Side-chain swaps in a minibinder against the Yae1 N-terminal protein

A lone tyrosine supplied the only aromatic ring in a largely helical site on the target, Essential protein Yae1, N terminal, from Candidatus Kentron sp. MB. A 94-residue minibinder faced this site with its second and third helices. All structures and binding outcomes reported here were computed, and none was measured.

Target sequence, possibly one domain of the protein: MDGHMDGKKEGMEEGIKKGFEKGIEKGIEKGIEKGIEKGIEKGKEEGIILTAKLMKQAGEPVEKIAAYTQLTPEEIERLV

Starting binder: SKKERRKKQKKKLKKIKKKMLKIAAILGNPNFQQVVKINVASLNDPTPNAVNLLKLIIKELEKEAEKVSKDVRKKAKKKIKKLKKEVKELEKLI

Structure prediction before any mutation:
Amino acid sequence: MDGHMDGKKEGMEEGIKKGFEKGIEKGIEKGIEKGIEKGIEKGKEEGIILTAKLMKQAGEPVEKIAAYTQLTPEEIERLV
Amino acid sequence: SKKERRKKQKKKLKKIKKKMLKIAAILGNPNFQQVVKINVASLNDPTPNAVNLLKLIIKELEKEAEKVSKDVRKKAKKKIKKLKKEVKELEKLI
Repeated sequence: MDGHMDGKKEGMEEGIKKGFEKGIEKGIEKGIEKGIEKGIEKGKEEGIILTAKLMKQAGEPVEKIAAYTQLTPEEIERLV
Repeated sequence: SKKERRKKQKKKLKKIKKKMLKIAAILGNPNFQQVVKINVASLNDPTPNAVNLLKLIIKELEKEAEKVSKDVRKKAKKKIKKLKKEVKELEKLI
């Protein structure tokens, strides 16, 4: 009886350990995905600023720049 | 005629926009691809300002090309050289 109960206890502990390790792997994977997502969002913001600067330097009217970049005219005028 | 000249200008502009998008895709930077995409989408009429913007985009394509591997850079630079000619031809029509 005790040997049979020890075998069930070891099987349960192995199952819990596997679940814990899988949970950690999933957590790391999701953390990497969120980090990539934040980096992409920041790159989009920097790309919008570059777009507005190029259009402004080309002589495009502020209203057109605002329409394509979603920046306000005030934000566009502050760009150097 | 004015109508034929404007039609030719628009056709050349459309071709230039497609080539810019292809070069940006070759360079492989998704954020920069989006910059090129927005800028070319803003160009519907072949105006002097449009030509100025095209020239500025070419400078940015050249900068981005310096960031990639040698083989990709060579391919991109060949396409950029041809693109410069296309923009000069459009500029002459305007």

Binder helix 2 ran past target Gly43, Gly47, Leu50 and Thr51 to reach Lys64 and Tyr68, while helix 3 covered the stretch from target Leu54 to Gly59. Each variant made one swap in the working design, the best binder up to that point, and was compared with it.

Glu60→Gln removed the charge from a helix 3 residue that rested against target Leu54. The variant ranked level with the working design and was not kept. Glutamine made the same contact, suggesting that the charge mattered little there.

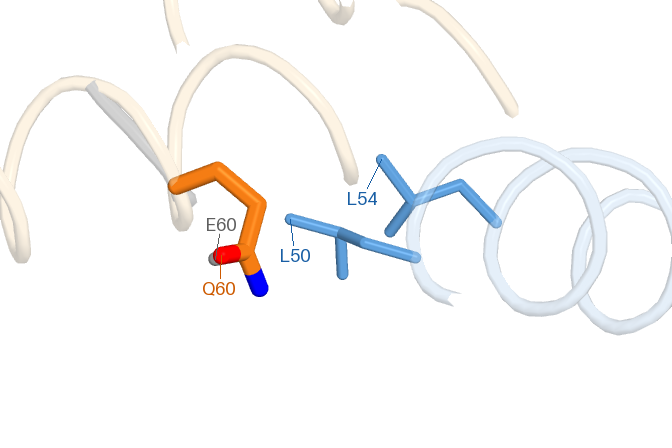
Binder Glu60→Gln beside target Leu50 and Leu54, with the old side chain in gray, the new one in orange and target residues in blue. Only one of the repeated predictions is pictured each time, with dashes for its possible hydrogen bonds; the text counts only contacts that most of the models share.

Leu53→Ile altered a helix 3 side chain nestled among target Leu54, Met55 and Ala58. It scored far below the working design, and the binder could not be placed reliably. Isoleucine matches leucine in size but branches at the beta carbon, next to the backbone, which may have suited neither the helix nor this patch.

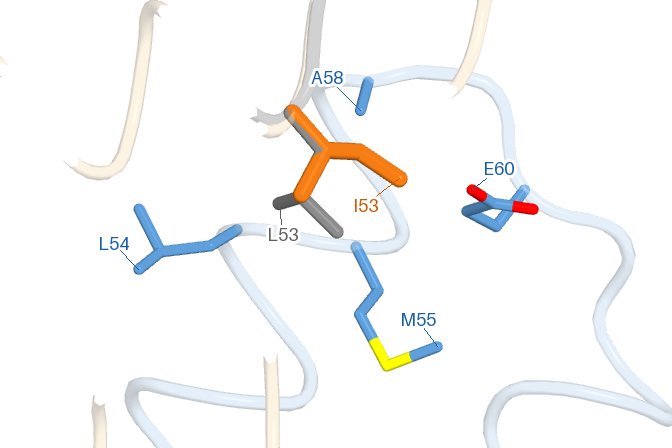
Binder Leu53→Ile, overlaid on the earlier design's pose, with target Leu54, Met55, Ala58 and Glu60.

In helix 2, Ala41→Asn replaced a residue joined to target Tyr68 by a backbone hydrogen bond. The ranking was essentially unchanged. Asparagine only grazed the tyrosine, while binder Glu60 picked up a contact with target Leu50, with no evident net benefit.

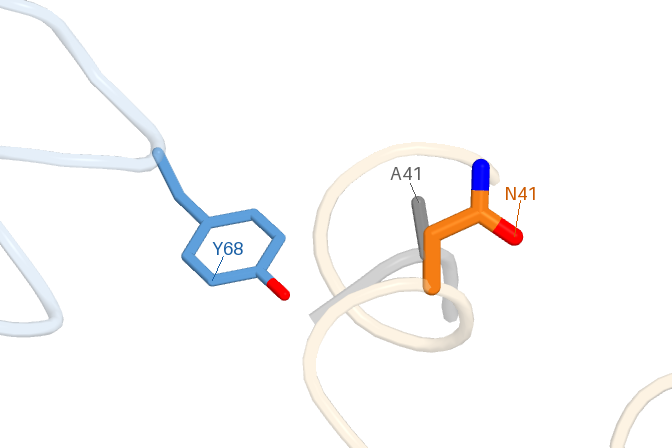
Binder Ala41→Asn next to target Tyr68.

Asn44→Glu put a negative charge on a binder loop residue at the very edge of target Tyr68. This made no appreciable difference. Glutamate found no lasting partner on the target, so the position probably lay outside the useful interface.

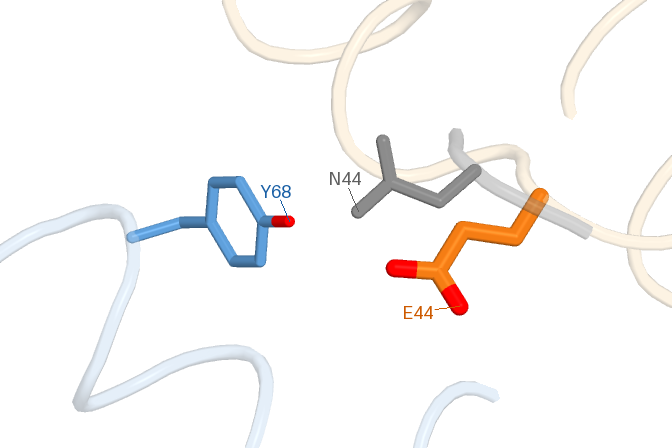
Binder Asn44→Glu with target Tyr68.

Leu53→Thr placed a smaller, polar residue where leucine had met target Leu54, Met55 and Ala58. The variant ranked lower, and its bound arrangement was uncertain. Threonine is also beta-branched and offers less nonpolar surface, either of which could have contributed.

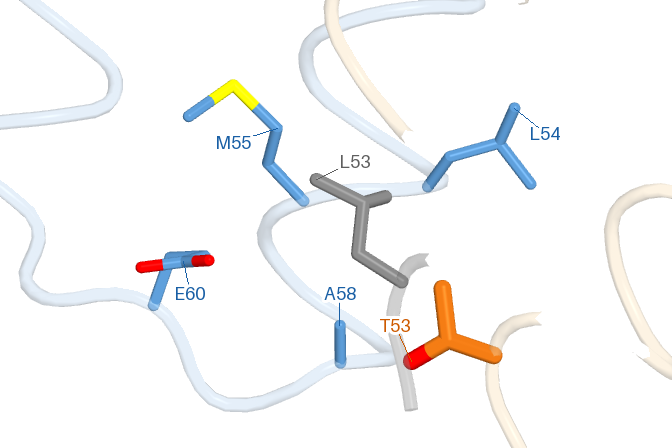
Binder Leu53→Thr among target Leu54, Met55, Ala58 and Glu60.

Ile38→Thr changed a helix 2 residue lying against target Thr51 and Tyr68. It ranked higher and became the working design. Threonine retained both contacts. A smaller, partly polar side chain may have suited these two hydroxyl-bearing neighbours, although no new hydrogen bond appeared.

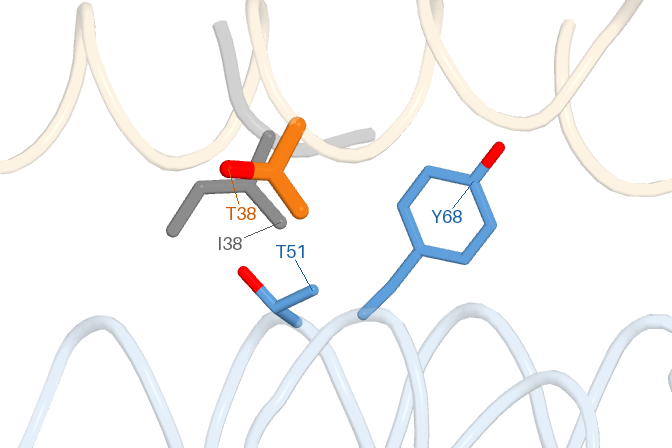
Binder Ile38→Thr with target Thr51 and Tyr68.

With Thr38 in place, Leu53→Val shortened the side chain facing target Leu54, Met55 and Ala58. The swap was expected to hurt binding severely, and no dependable pose emerged. Valine shares beta branching with isoleucine and threonine, which pointed to a need for leucine's shape, beyond simple hydrophobicity.

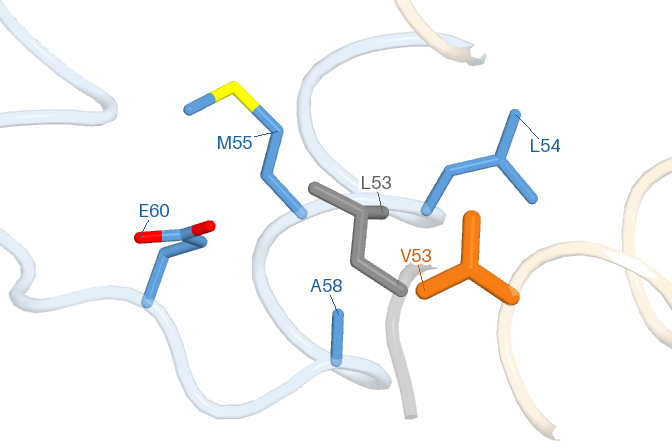
Binder Leu53→Val with target Leu54, Met55, Ala58 and Glu60.

Ser42→Thr added a methyl group to a helix 2 residue that leaned on target Tyr68 and shared a backbone hydrogen bond with target Lys64. The variant scored below the working design. Threonine kept both interactions and reached target Met55, but binder Leu53 lost Met55 and binder Asn49 lost its packing against target Gly59. The extra bulk may have displaced helix 3.

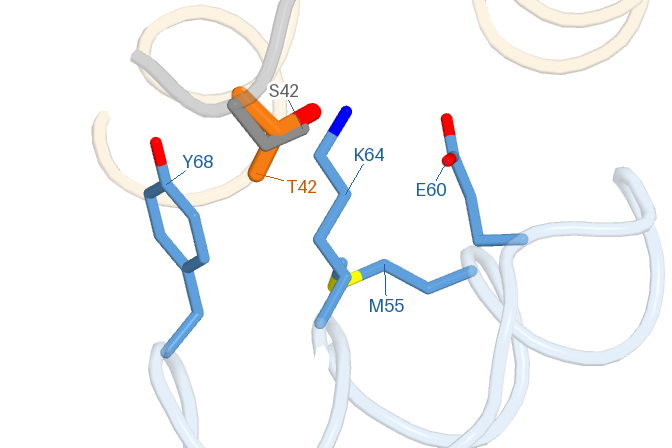
Binder Ser42→Thr with target Met55, Glu60, Lys64 and Tyr68.

Asn31→Gly deleted the helix 2 side chain that covered target Gly43. A lower ranking followed. The new glycine held no consistent contact with the target, and its flexibility may also have loosened the helix.

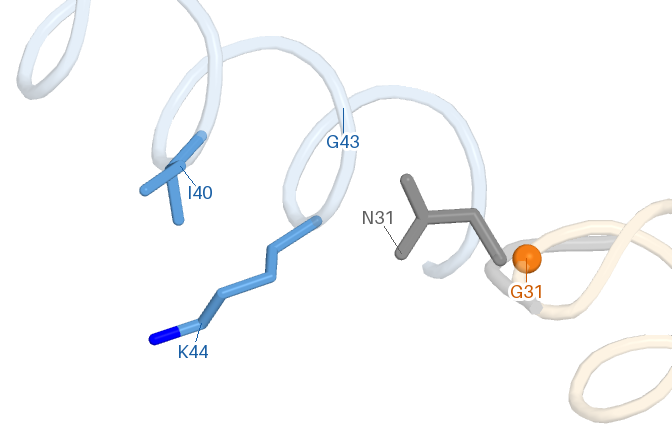
Binder Asn31→Gly near target Ile40, Gly43 and Lys44.

In helix 3, Asn49→Val replaced a residue that sat against target Gly59 and hydrogen-bonded to its backbone. This variant scored above the working design and was carried forward. Valine gave up the hydrogen bond but touched target Ala58, Gly59 and Glu60. Broader packing where the target helix turned into a loop probably outweighed the lost polar bond.

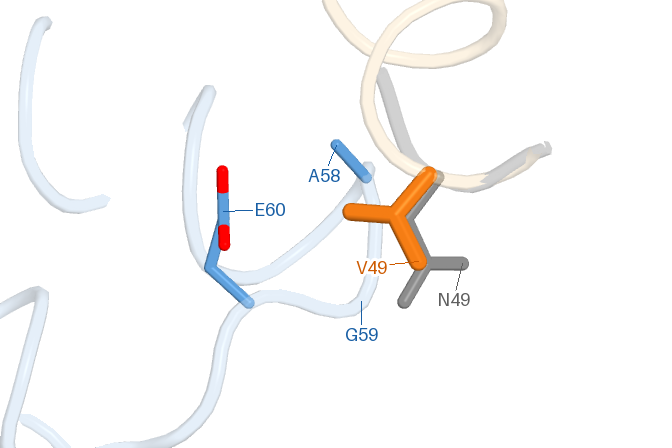
Binder Asn49→Val with target Ala58, Gly59 and Glu60.

Leu56→Ala trimmed a helix 3 side chain spanning target Leu54, Gln57 and Ala58. The result ranked lower. Alanine scarcely reached Leu54, and a new hydrogen bond from binder Asn52 to the backbone of target Ala58 apparently did not make up for the lost nonpolar surface.

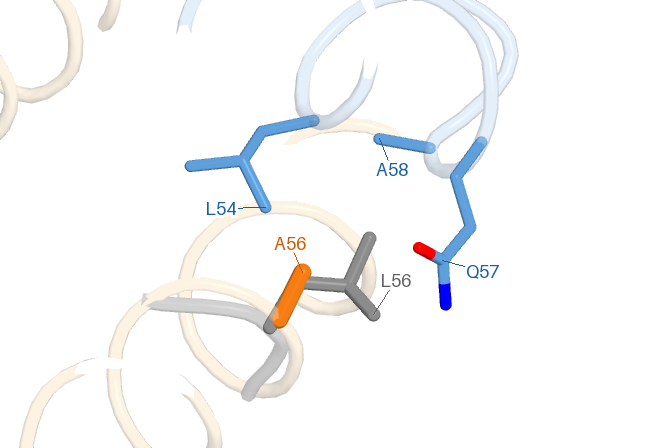
Binder Leu56→Ala opposite target Leu54, Gln57 and Ala58.

Ser42→Lys introduced a long, positively charged side chain where serine had engaged target Lys64 and Tyr68. It ranked far lower, with no trustworthy placement of the binder. Crowding was a likely cause, as with threonine, perhaps compounded by repulsion from target Lys64.

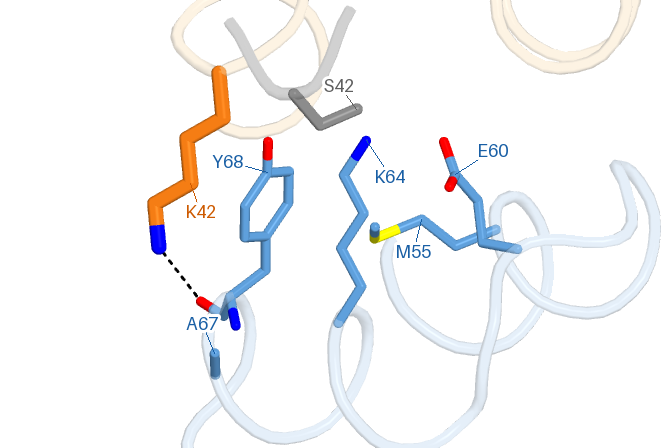
Binder Ser42→Lys with target Met55, Glu60, Lys64, Ala67 and Tyr68.

Ala41→Trp enlarged a residue that by then only brushed target Tyr68. The variant scored far below the working design. Tryptophan was just as marginal against the tyrosine, and binder Asn39 gained a contact with target Leu54. These contacts did not explain the drop.

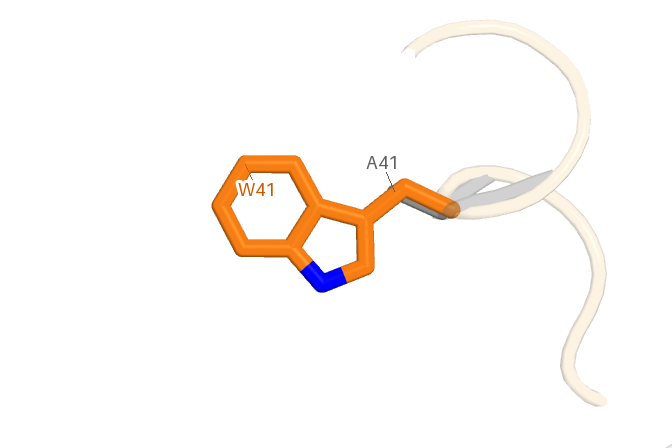
Binder Ala41→Trp, with no target residue near enough to be drawn.

Ser42→Ile put a branched, nonpolar side chain in place of the serine beside target Lys64 and Tyr68. The ranking fell sharply, and the binder's position on the target was left in doubt. Isoleucine is uncharged, so size seemed the common cause at this position: threonine, only a little larger than serine, ranked lower, and the bulkier lysine and isoleucine ranked far lower.

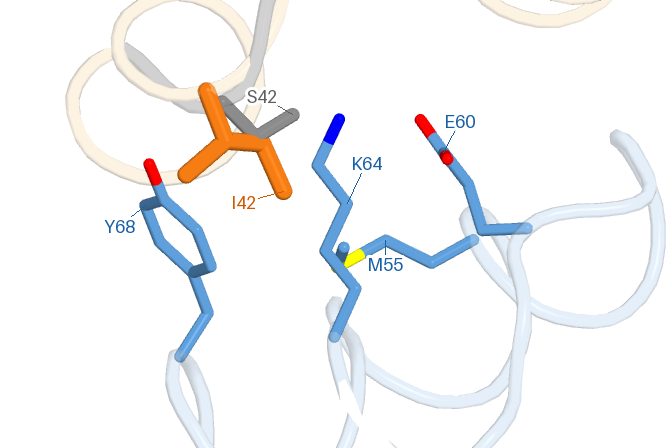
Binder Ser42→Ile, overlaid on the earlier design's pose, with target Met55, Glu60, Lys64 and Tyr68.

Asn39→Leu changed a helix 2 residue that had initially hydrogen-bonded to target Thr51 but now only skimmed Thr51, Leu54 and Met55. The swap was expected to help binding and joined the working design. Leucine settled against all of them, and binder Asn52 gained a hydrogen bond to the backbone of target Ala58. A hydrocarbon side chain probably matched this mostly nonpolar patch better than an amide of similar size.

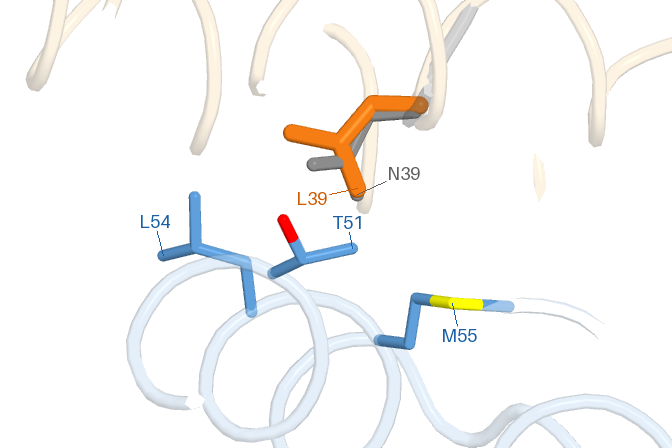
Binder Asn39→Leu with target Thr51, Leu54 and Met55.

Asn31→Gln lengthened the side chain over target Gly43 by one methylene group. The variant ranked about even and was set aside. Glutamine also reached target Lys44, to no clear advantage. Taken with the glycine result, this suggested that either amide covered Gly43 adequately.

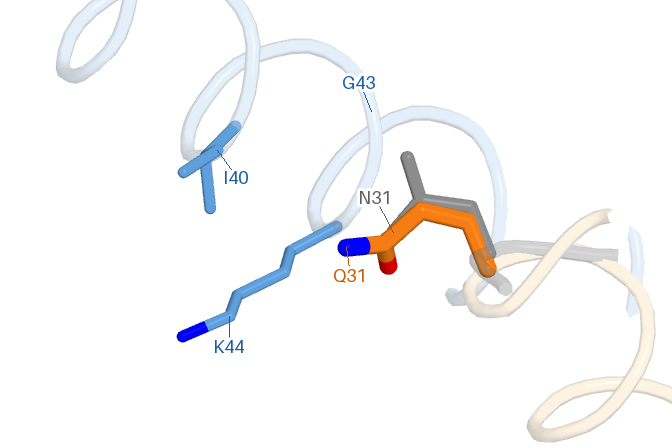
Binder Asn31→Gln near target Ile40, Gly43 and Lys44.

Ala41→Phe placed an aromatic ring where alanine lightly touched target Tyr68. It scored on a par with the working design and was not adopted. Phenylalanine also stayed at the fringe of the tyrosine. Since both it and asparagine were tolerated, the penalty for tryptophan may have reflected that residue's still greater size, though the contacts did not show this.

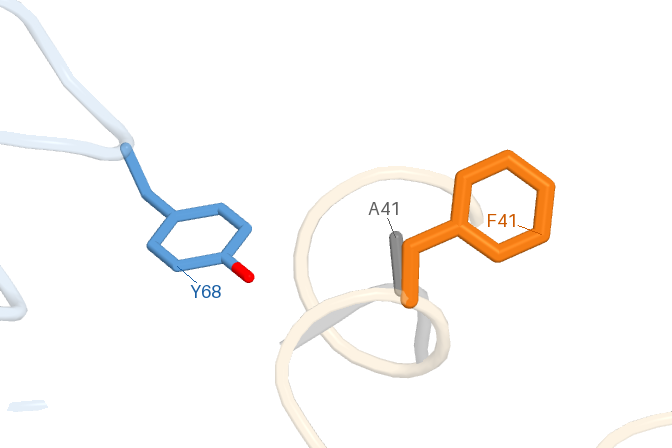
Binder Ala41→Phe next to target Tyr68.

The best design overall combined Ile38→Thr, Asn39→Leu and Asn49→Val. It ranked far higher than the starting binder, and its interface was predicted with confidence.

Final binder: SKKERRKKQKKKLKKIKKKMLKIAAILGNPNFQQVVKTLVASLNDPTPVAVNLLKLIIKELEKEAEKVSKDVRKKAKKKIKKLKKEVKELEKLI

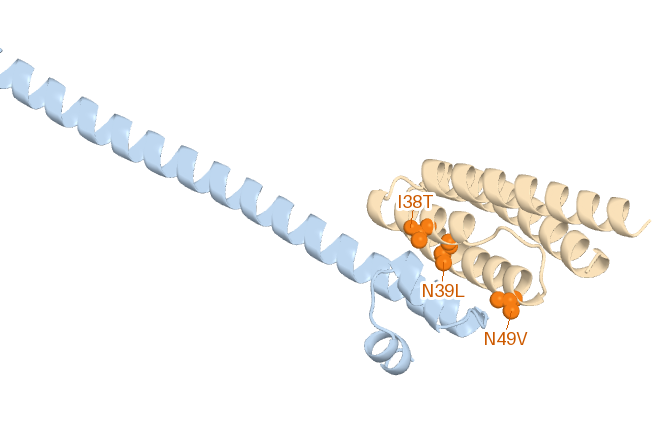
The final complex, with the target in pale blue, the binder in pale orange and the swapped side chains Thr38, Leu39 and Val49 as orange spheres.

The predictions favored a binder that covered the patch around target Leu54, Met55 and Ala58 with nonpolar side chains. Binder Leu39, Leu53 and Leu56 carried this part of the interface, and Val49 extended it to the target loop at Gly59 and Glu60. Near target Tyr68, small hydroxyl-bearing residues were preferred, with threonine at binder position 38 and serine at 42. Over target Gly43, either asparagine or glutamine served at position 31. Binder Val35 lay against target Gly47 and Leu50, and binder Asn52 hydrogen-bonded to the backbone of target Ala58, but neither was varied. Removing the charge at binder position 60 or adding one at 44 changed little.

The swaps to avoid, by the same predictions, were beta-branched residues at binder position 53, side chains larger than serine at 42, tryptophan at 41, and trimming position 56 to alanine or position 31 to glycine.